Scientist: The target is a DUF4840 domain-containing protein from Bacteroides. Its site is a set of strands and adjoining loops, rich in tyrosines and charged side chains, and our binder is a 63-residue helical minibinder.

The target sequence is MLLSLCCFMSCNKDEDLFSRDEIQRFLFNMKDDYYGTVEVICRKDSLTLDTLKTVARSRDSLMFIMPLEPIAKMVSDKSVAQRLCDIGEITVTAGYEFLNATGETYTNFRLYPEDAIIYGGLGAPPTIRIVFSSLYDGRYEYYNQKNYISFNIAPAELWVNGEKYETFQVPYADKIVYHFEGETK

The starting binder is DYPARRALRKAFWKAYRALFRDFADFEDEHKDEEGYEGSPEYQAFLLAFELIFALQFLIDRLP

Structure prediction before any mutation:
């Protein structure tokens, strides 16, 4: 009886902490272009990248610009590392899962980044695929007539032409973490 | 409010950075040793990371 109730509660954890109207209101409030910084931890090192351009853009999902040099530093294959440096940065899209809210001025969410794919071209440069951890949360806050967003992104794996070249994630500790802070103008 | 929440977020990130660095130092010194992943020190680092994530979860739930 008690075990069945627990299974029922787990199976009937029916997806909706928030109504559709609430979710649309969160998305509408968060819809903006955000300017700010990204700080990256690579083991002992940290690197802060100030940008004069949009660091993130929110619509129905979150788009953010991810510099690739920090990942390149953690890749042992020199040609893959060089290609990441040559590309410089990519745009990544992540879905939201809303976890908590306080009125309309604060939301807490989990991000689900899509795999970032750098396609190989004719002449055979390899296709690189970056897989992300979904362990990290973010938050949005409205304060003093500005929107603010803060979130973390961690690459977990790097694949080259369908073969796994790197694993950055260990249990509960990621070797590369990007920390984004953005505000509206 | 946002200033208090921002201050807590900065403190959390600073603590996380320090733990990350300490773990990398430990890893550099010990990862080639027999039983590395079973060692009490390694398990303590995993627990510390889990506690930091739990703390962030609680901070994000504060009013």
């Amino acid at each position: 009886m008690l075990l069945s109730l627990c299974c029922f509660m787990s199976c009937n954890k029916d997806e909706d902490l928030f109504s559709r109207d609430e979710i649309q209101r969160f998305l509408f409030n968060m819809k903006d272009d955000y300017y700010g910084t990204v700080e990256v931890i690579c083991r002992k090192d940290s690197l802060t990248l100030d940008t004069l351009k949009t660091v993130a853009r929110s619509r129905d999902s979150l788009m953010f610009i991810m510099p690739l040099e920090p990942i390149a530093k953690m890749v042992s294959d020199k040609s893959v590392a060089q290609r990441l440096c040559d590309i410089g940065e990519i745009t990544v899209t992540a879905g939201y899962e809303f976890l908590n809210a306080t009125g309309e001025t604060y939301t807490n969410f989990r991000l689900y980044p899509e795999d970032a794919i750098i396609y190989g071209g004719l002449g055979a440069p390899p296709t690189i695929r970056i897989v992300f951890s979904s362990l990290y949360d973010g938050r949005y806050e409205y304060y003093n007539q500005k929107n603010y967003i803060s979130f973390n992104i961690a690459p977990a794996e790097l694949w080259v032409n369908g073969e796994k070249y790197e694993t950055f994630q260990v249990p509960y500790a990621d070797k590369i973490v990007y920390h984004f802070e953005g505000e509206t103008k | 409010d946002y200033p208090a929440r921002r201050a807590l977020r900065k403190a959390f990130w600073k603590a996380y950075r320090a733990l990350f660095r300490d773990f990398a130092d430990f890893e550099d010194e010990h990862k080639d040793e027999e039983g590395y992943e079973g060692s009490p020190e390694y398990q303590a680092f995993l627990l510390a990371f889990e506690l930091i994530f739990a703390l962030q979860f609680l901070i994000d739930r504060l009013p």

Colleague: All structures and changes in binding here are computed predictions, not laboratory measurements. Each mutant is made from, and compared with, the best design so far, which we call the parent.

Scientist: Take the binder edits W13N/L46V/F53V. W13 lies against target E39, I41, V177 and H179, while L46 meets target Y172 and F53 meets target Y136. What happens?

Colleague: Computed binding goes down sharply, and no reliable pose emerges. All three side chains shrink, probably removing too much buried surface, though their effects can't be separated.

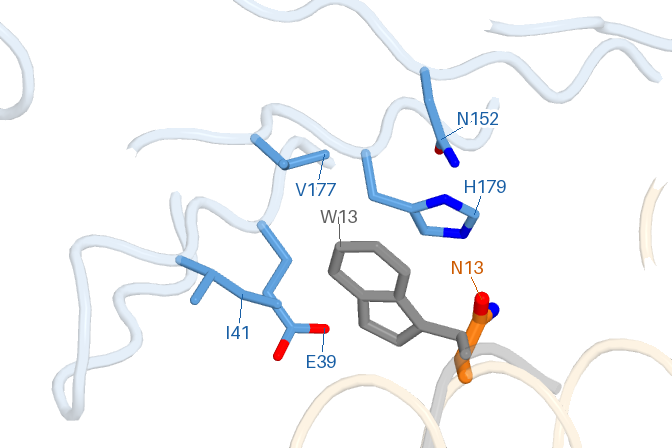
W13N laid onto the parent's pose, with the old side chain gray, the new one orange, and target residues including E39, I41 and H179 blue. Only one of the repeated predictions is pictured each time, with dashes for its possible hydrogen bonds; the text counts only contacts that most of the models share.

Scientist: What about F49K/D60N? F49 rests on target Y172 and A173. D60 pairs with target R139 and hydrogen-bonds to target Y106 and N108.

Colleague: Computed binding goes down. K49 still reaches target Y172, but N60 keeps only a backbone hydrogen bond to target Y106. Losing the salt bridge may contribute, as may losing the ring.

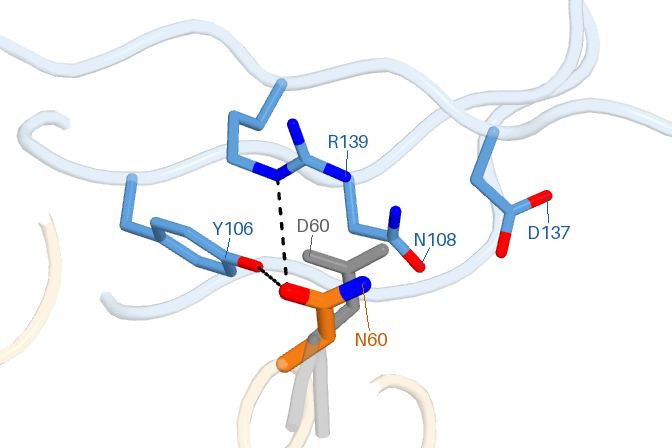
D60N beside target Y106, N108, D137 and R139.

Scientist: And R17P/F49Y? R17 pairs with target E39 and touches target I41; F49 has the same contacts as before.

Colleague: Here computed binding goes far down, with no dependable placement. Proline lacks the backbone hydrogen a helix needs, so it is the likelier culprit.

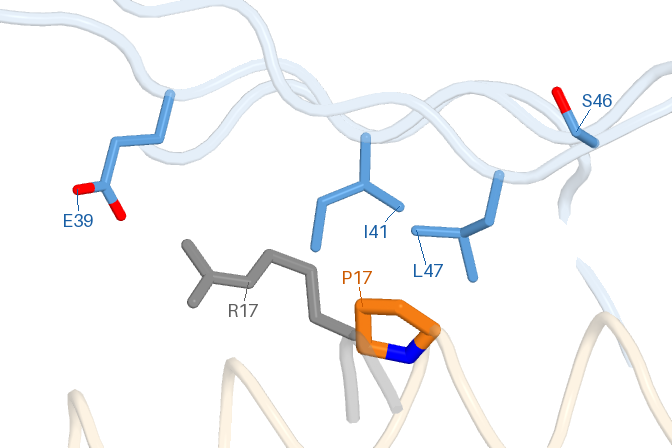
R17P near target E39 and I41.

Scientist: A24 and E27 both engage target R43, through a backbone hydrogen bond and a salt bridge respectively. How does A24S/E27P fare?

Colleague: It sends computed binding down, and the pose is uncertain. Proline may distort the first helix while also removing a charge partner for target R43.

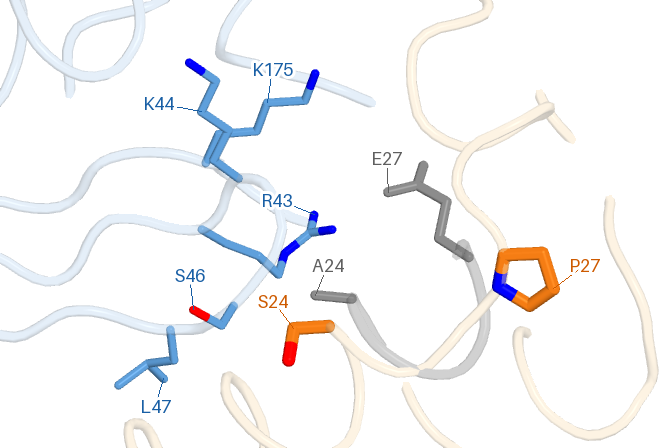
A24S/E27P near target R43 and K44.

Scientist: What does Y2H/W13E do? Y2 sits against target E141, Y143 and Y148, and W13 covers the patch around target I41.

Colleague: Computed binding goes down steeply, leaving no trustworthy contacts to read. Glutamate plausibly suits neither that greasy patch nor the negative target E39, though Y2H may contribute.

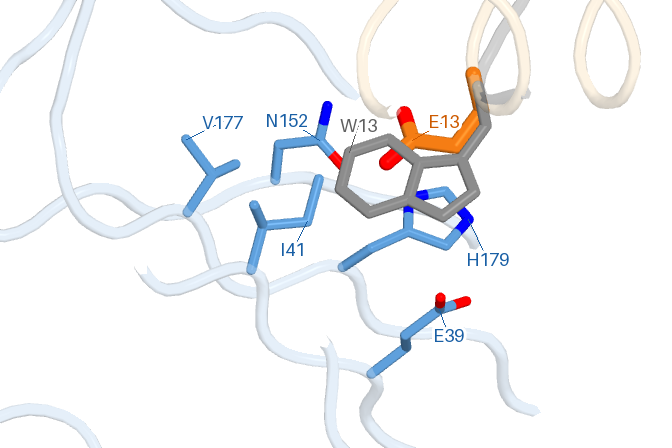
W13E laid onto the parent's pose, among target E39, I41, V177 and H179.

Scientist: Consider E50Q/F53H, on the second helix. E50 touches target Y172, and F53 touches target Y136.

Colleague: Computed binding goes up, and this mutant becomes the parent. Both contacts persist, and H53 adds a hydrogen bond to the backbone of target Y172. A ring with polar atoms may suit this spot, where tyrosines lie beside available backbone.

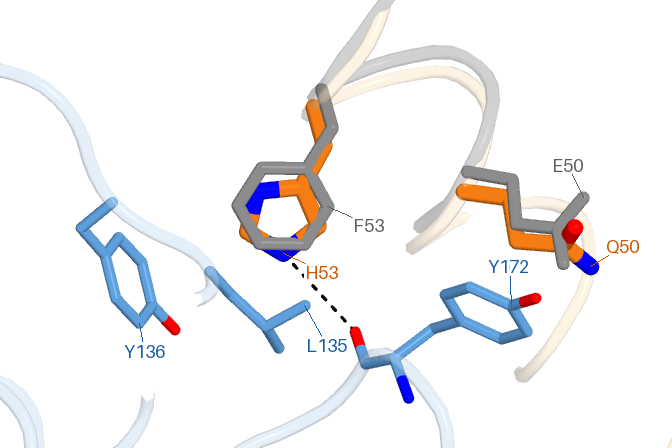
E50Q/F53H with target L135, Y136 and Y172.

Scientist: How about R5K/W13Y/F23L? R5 pairs with target E141 and touches target Y106, W13 holds its usual patch, and F23 meets target V170.

Colleague: Computed binding goes a long way down, and the binder can't be placed with confidence. Each edit looks conservative, but together they may cost too much reach and surface.

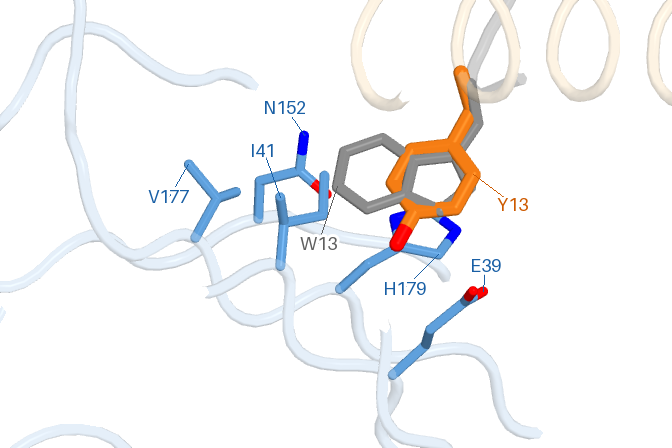
W13Y among target E39, I41, V177 and H179.

Scientist: D28 forms salt bridges with target R43 and K44, and Q50 leans on target Y172. What comes of D28Q/Q50F?

Colleague: Down goes computed binding. The pose moves, Q28 only grazes target D45, and F50 meets target L2 and L3 instead. Neutralizing D28 probably loosens the hold on that positive loop.

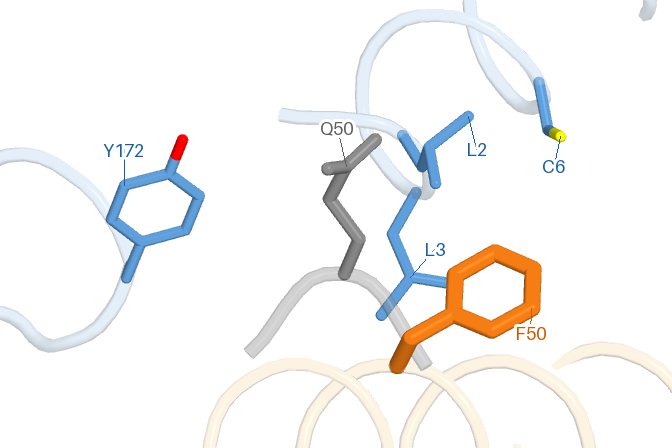
Q50F with target L2, L3, C6 and Y172.

Scientist: And F49D/Q56L? F49 covers target Y172 and A173, while Q56 just brushes target R139.

Colleague: Computed binding goes down heavily. In a shifted pose, D49 hydrogen-bonds to target Y172 but leaves target A173, and L56 finds no lasting partner. A small acid seems a poor substitute for the ring's nonpolar surface.

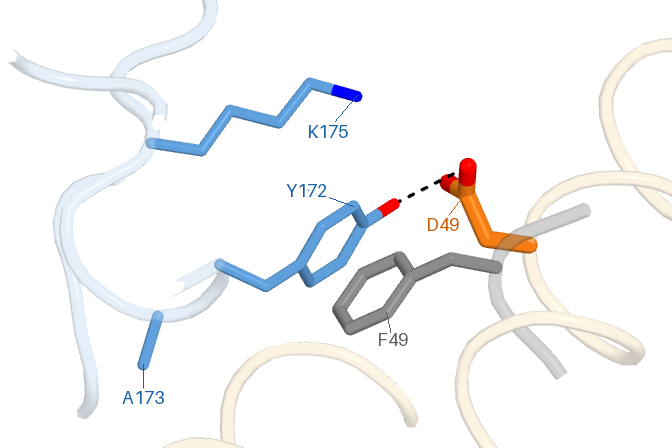
F49D near target Y172, A173 and K175.

Scientist: What about Y16R/R21K? Y16 hydrogen-bonds to target Y136 and touches target V177. R21 lies along target K44, bonding to its backbone.

Colleague: With these, computed binding goes up, giving a new parent. R16 keeps target V177 and hydrogen-bonds to the backbone of target D174, while K21 touches target K44 without the bond. Arginine's reach toward loop backbone may help, but neither edit is tested alone.

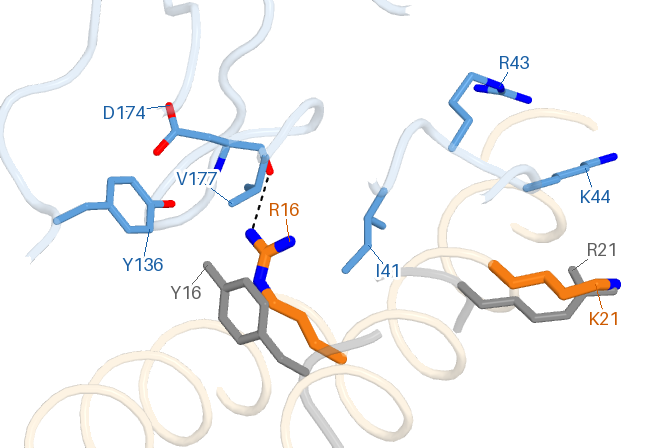
Y16R/R21K with target K44, Y136, D174 and V177.

Scientist: Take Y2F/F12N. Y2 contacts target E141, Y143 and Y148; F12 has no consistent target partner.

Colleague: Computed binding goes up, so both edits carry forward. F2 keeps the same neighbours, and N12 still has no partner. Nearby contacts rearrange a little, but don't clearly explain the gain.

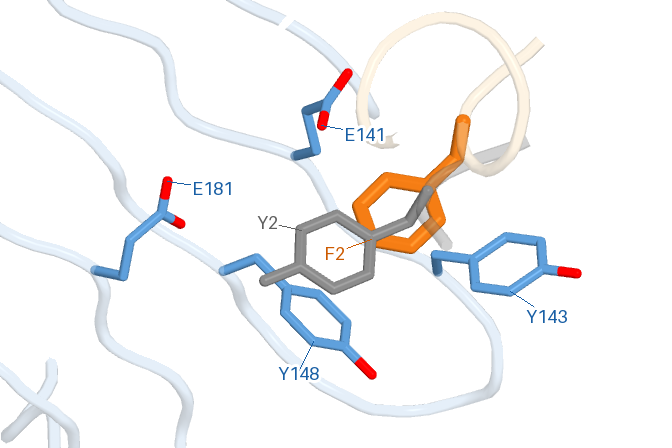
Y2F beside target E141, Y143 and Y148.

Scientist: How does R5Y/H53L do? R5 pairs with target E141. H53 now touches target Y136 and Y172 and bonds to the backbone of target L135.

Colleague: It takes computed binding far down. Y5 hydrogen-bonds to target S150 but gives up the salt bridge, and L53 retains only target Y136. Either loss could be responsible.

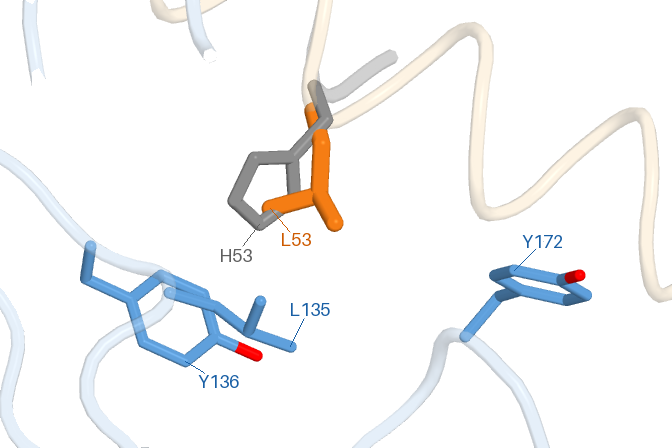
H53L with target L135, Y136 and Y172.

Scientist: And A4K/K10R/F20T? A4 makes no regular contact, K10 skims target E181, and F20 spreads across target I41, A173, D174, K175 and V177.

Colleague: Computed binding goes up, making this the parent. R10 forms a salt bridge with target E181, T20 sits against target I41 and R43, and K4 stays free. The new charge pair may be what helps, and position 20 apparently doesn't need a large ring.

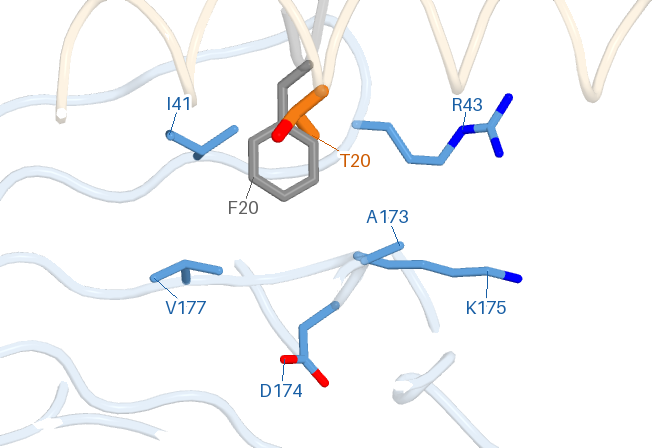
F20T among target I41, R43, D174 and V177.

Scientist: F2Y/Q50E restores two starting residues. F2 touches target E141, Y143 and Y148, and Q50 touches target Y172. What is the result?

Colleague: Computed binding is about unchanged, and the parent stays. Those contacts remain, E50 also reaches target M1 and L2, and binder R10 loses its salt bridge. This hints that the earlier gains owed more to F53H and F12N than to the edits beside them.

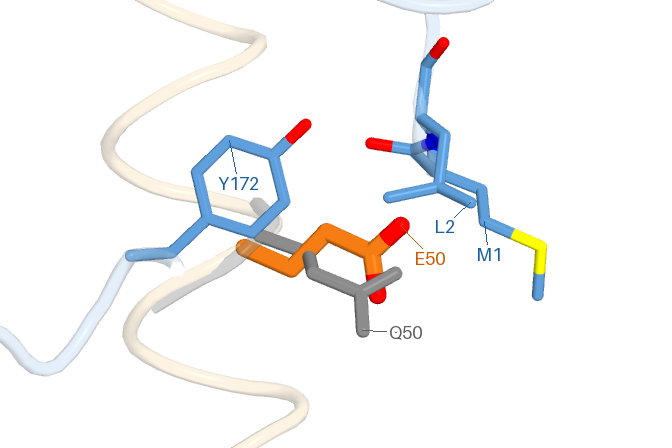
Q50E with target M1, L2 and Y172.

Scientist: What about T20S/H53N? T20 meets target I41 and R43, and H53 meets target L135, Y136 and Y172.

Colleague: Computed binding holds roughly level, so the parent is kept. S20 hydrogen-bonds to the backbone of target R43, while N53 hardly reaches target Y172. Gains elsewhere, including a salt bridge from binder R9 to target E141, may offset the lost packing.

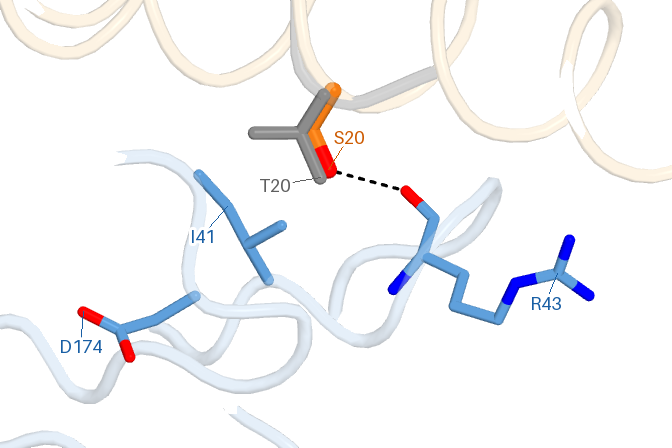
T20S near target I41, R43 and D174.

Scientist: And F2R/W13Y? F2 lies against target E141, Y143 and Y148. W13 hydrogen-bonds to target E39 and covers target I41, V177 and H179.

Colleague: Computed binding goes down. R2 keeps its neighbours and adds a salt bridge to target E141, but Y13 loses target V177 and the bond to target E39. Tyrosine probably fills this patch less well than tryptophan, although F2R could share the blame.

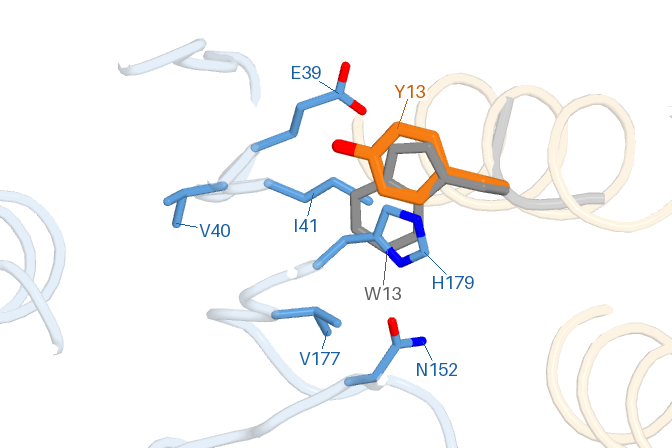
W13Y with target E39, I41, V177 and H179.

Scientist: Which design comes out best overall?

Colleague: The parent carrying Y2F/A4K/K10R/F12N/Y16R/F20T/R21K/E50Q/F53H. Its computed binding is far above the start's, and its interface is predicted with confidence.

Its sequence is DFPKRRALRRANWKARRALTKDFADFEDEHKDEEGYEGSPEYQAFLLAFQLIHALQFLIDRLP

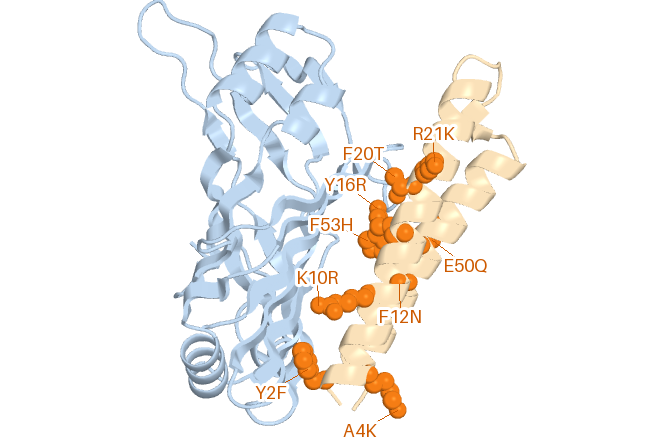
The whole final complex, with the target pale blue, the binder pale orange, and side chains that differ from the start as orange spheres.

Scientist: So what does this target want from a binder?

Colleague: The predictions favor a first helix with tryptophan at 13, over target I41, V177 and H179. Every mutant replacing it fares worse, though each carries other edits too. Around it they favor matched charges: binder R5 with target E141, R9 and R10 with target E181, R17 with target E39, and acids at 25, 27 and 28 facing target R43 and K44. Position 2 accepts phenylalanine or tyrosine, arginine at 16 reaches loop backbone, and a small hydroxyl side chain suffices at 20.

On the second helix, they favor F49 against target Y172 and A173, and D60 beside target R139. Histidine suits 53, with asparagine tolerated alongside T20S.

Since the edits come in groups, the cautions are inferences too: avoid proline within the first helix, smaller residues at 13, charge at 49, and removing the charges at 5, 28 and 60.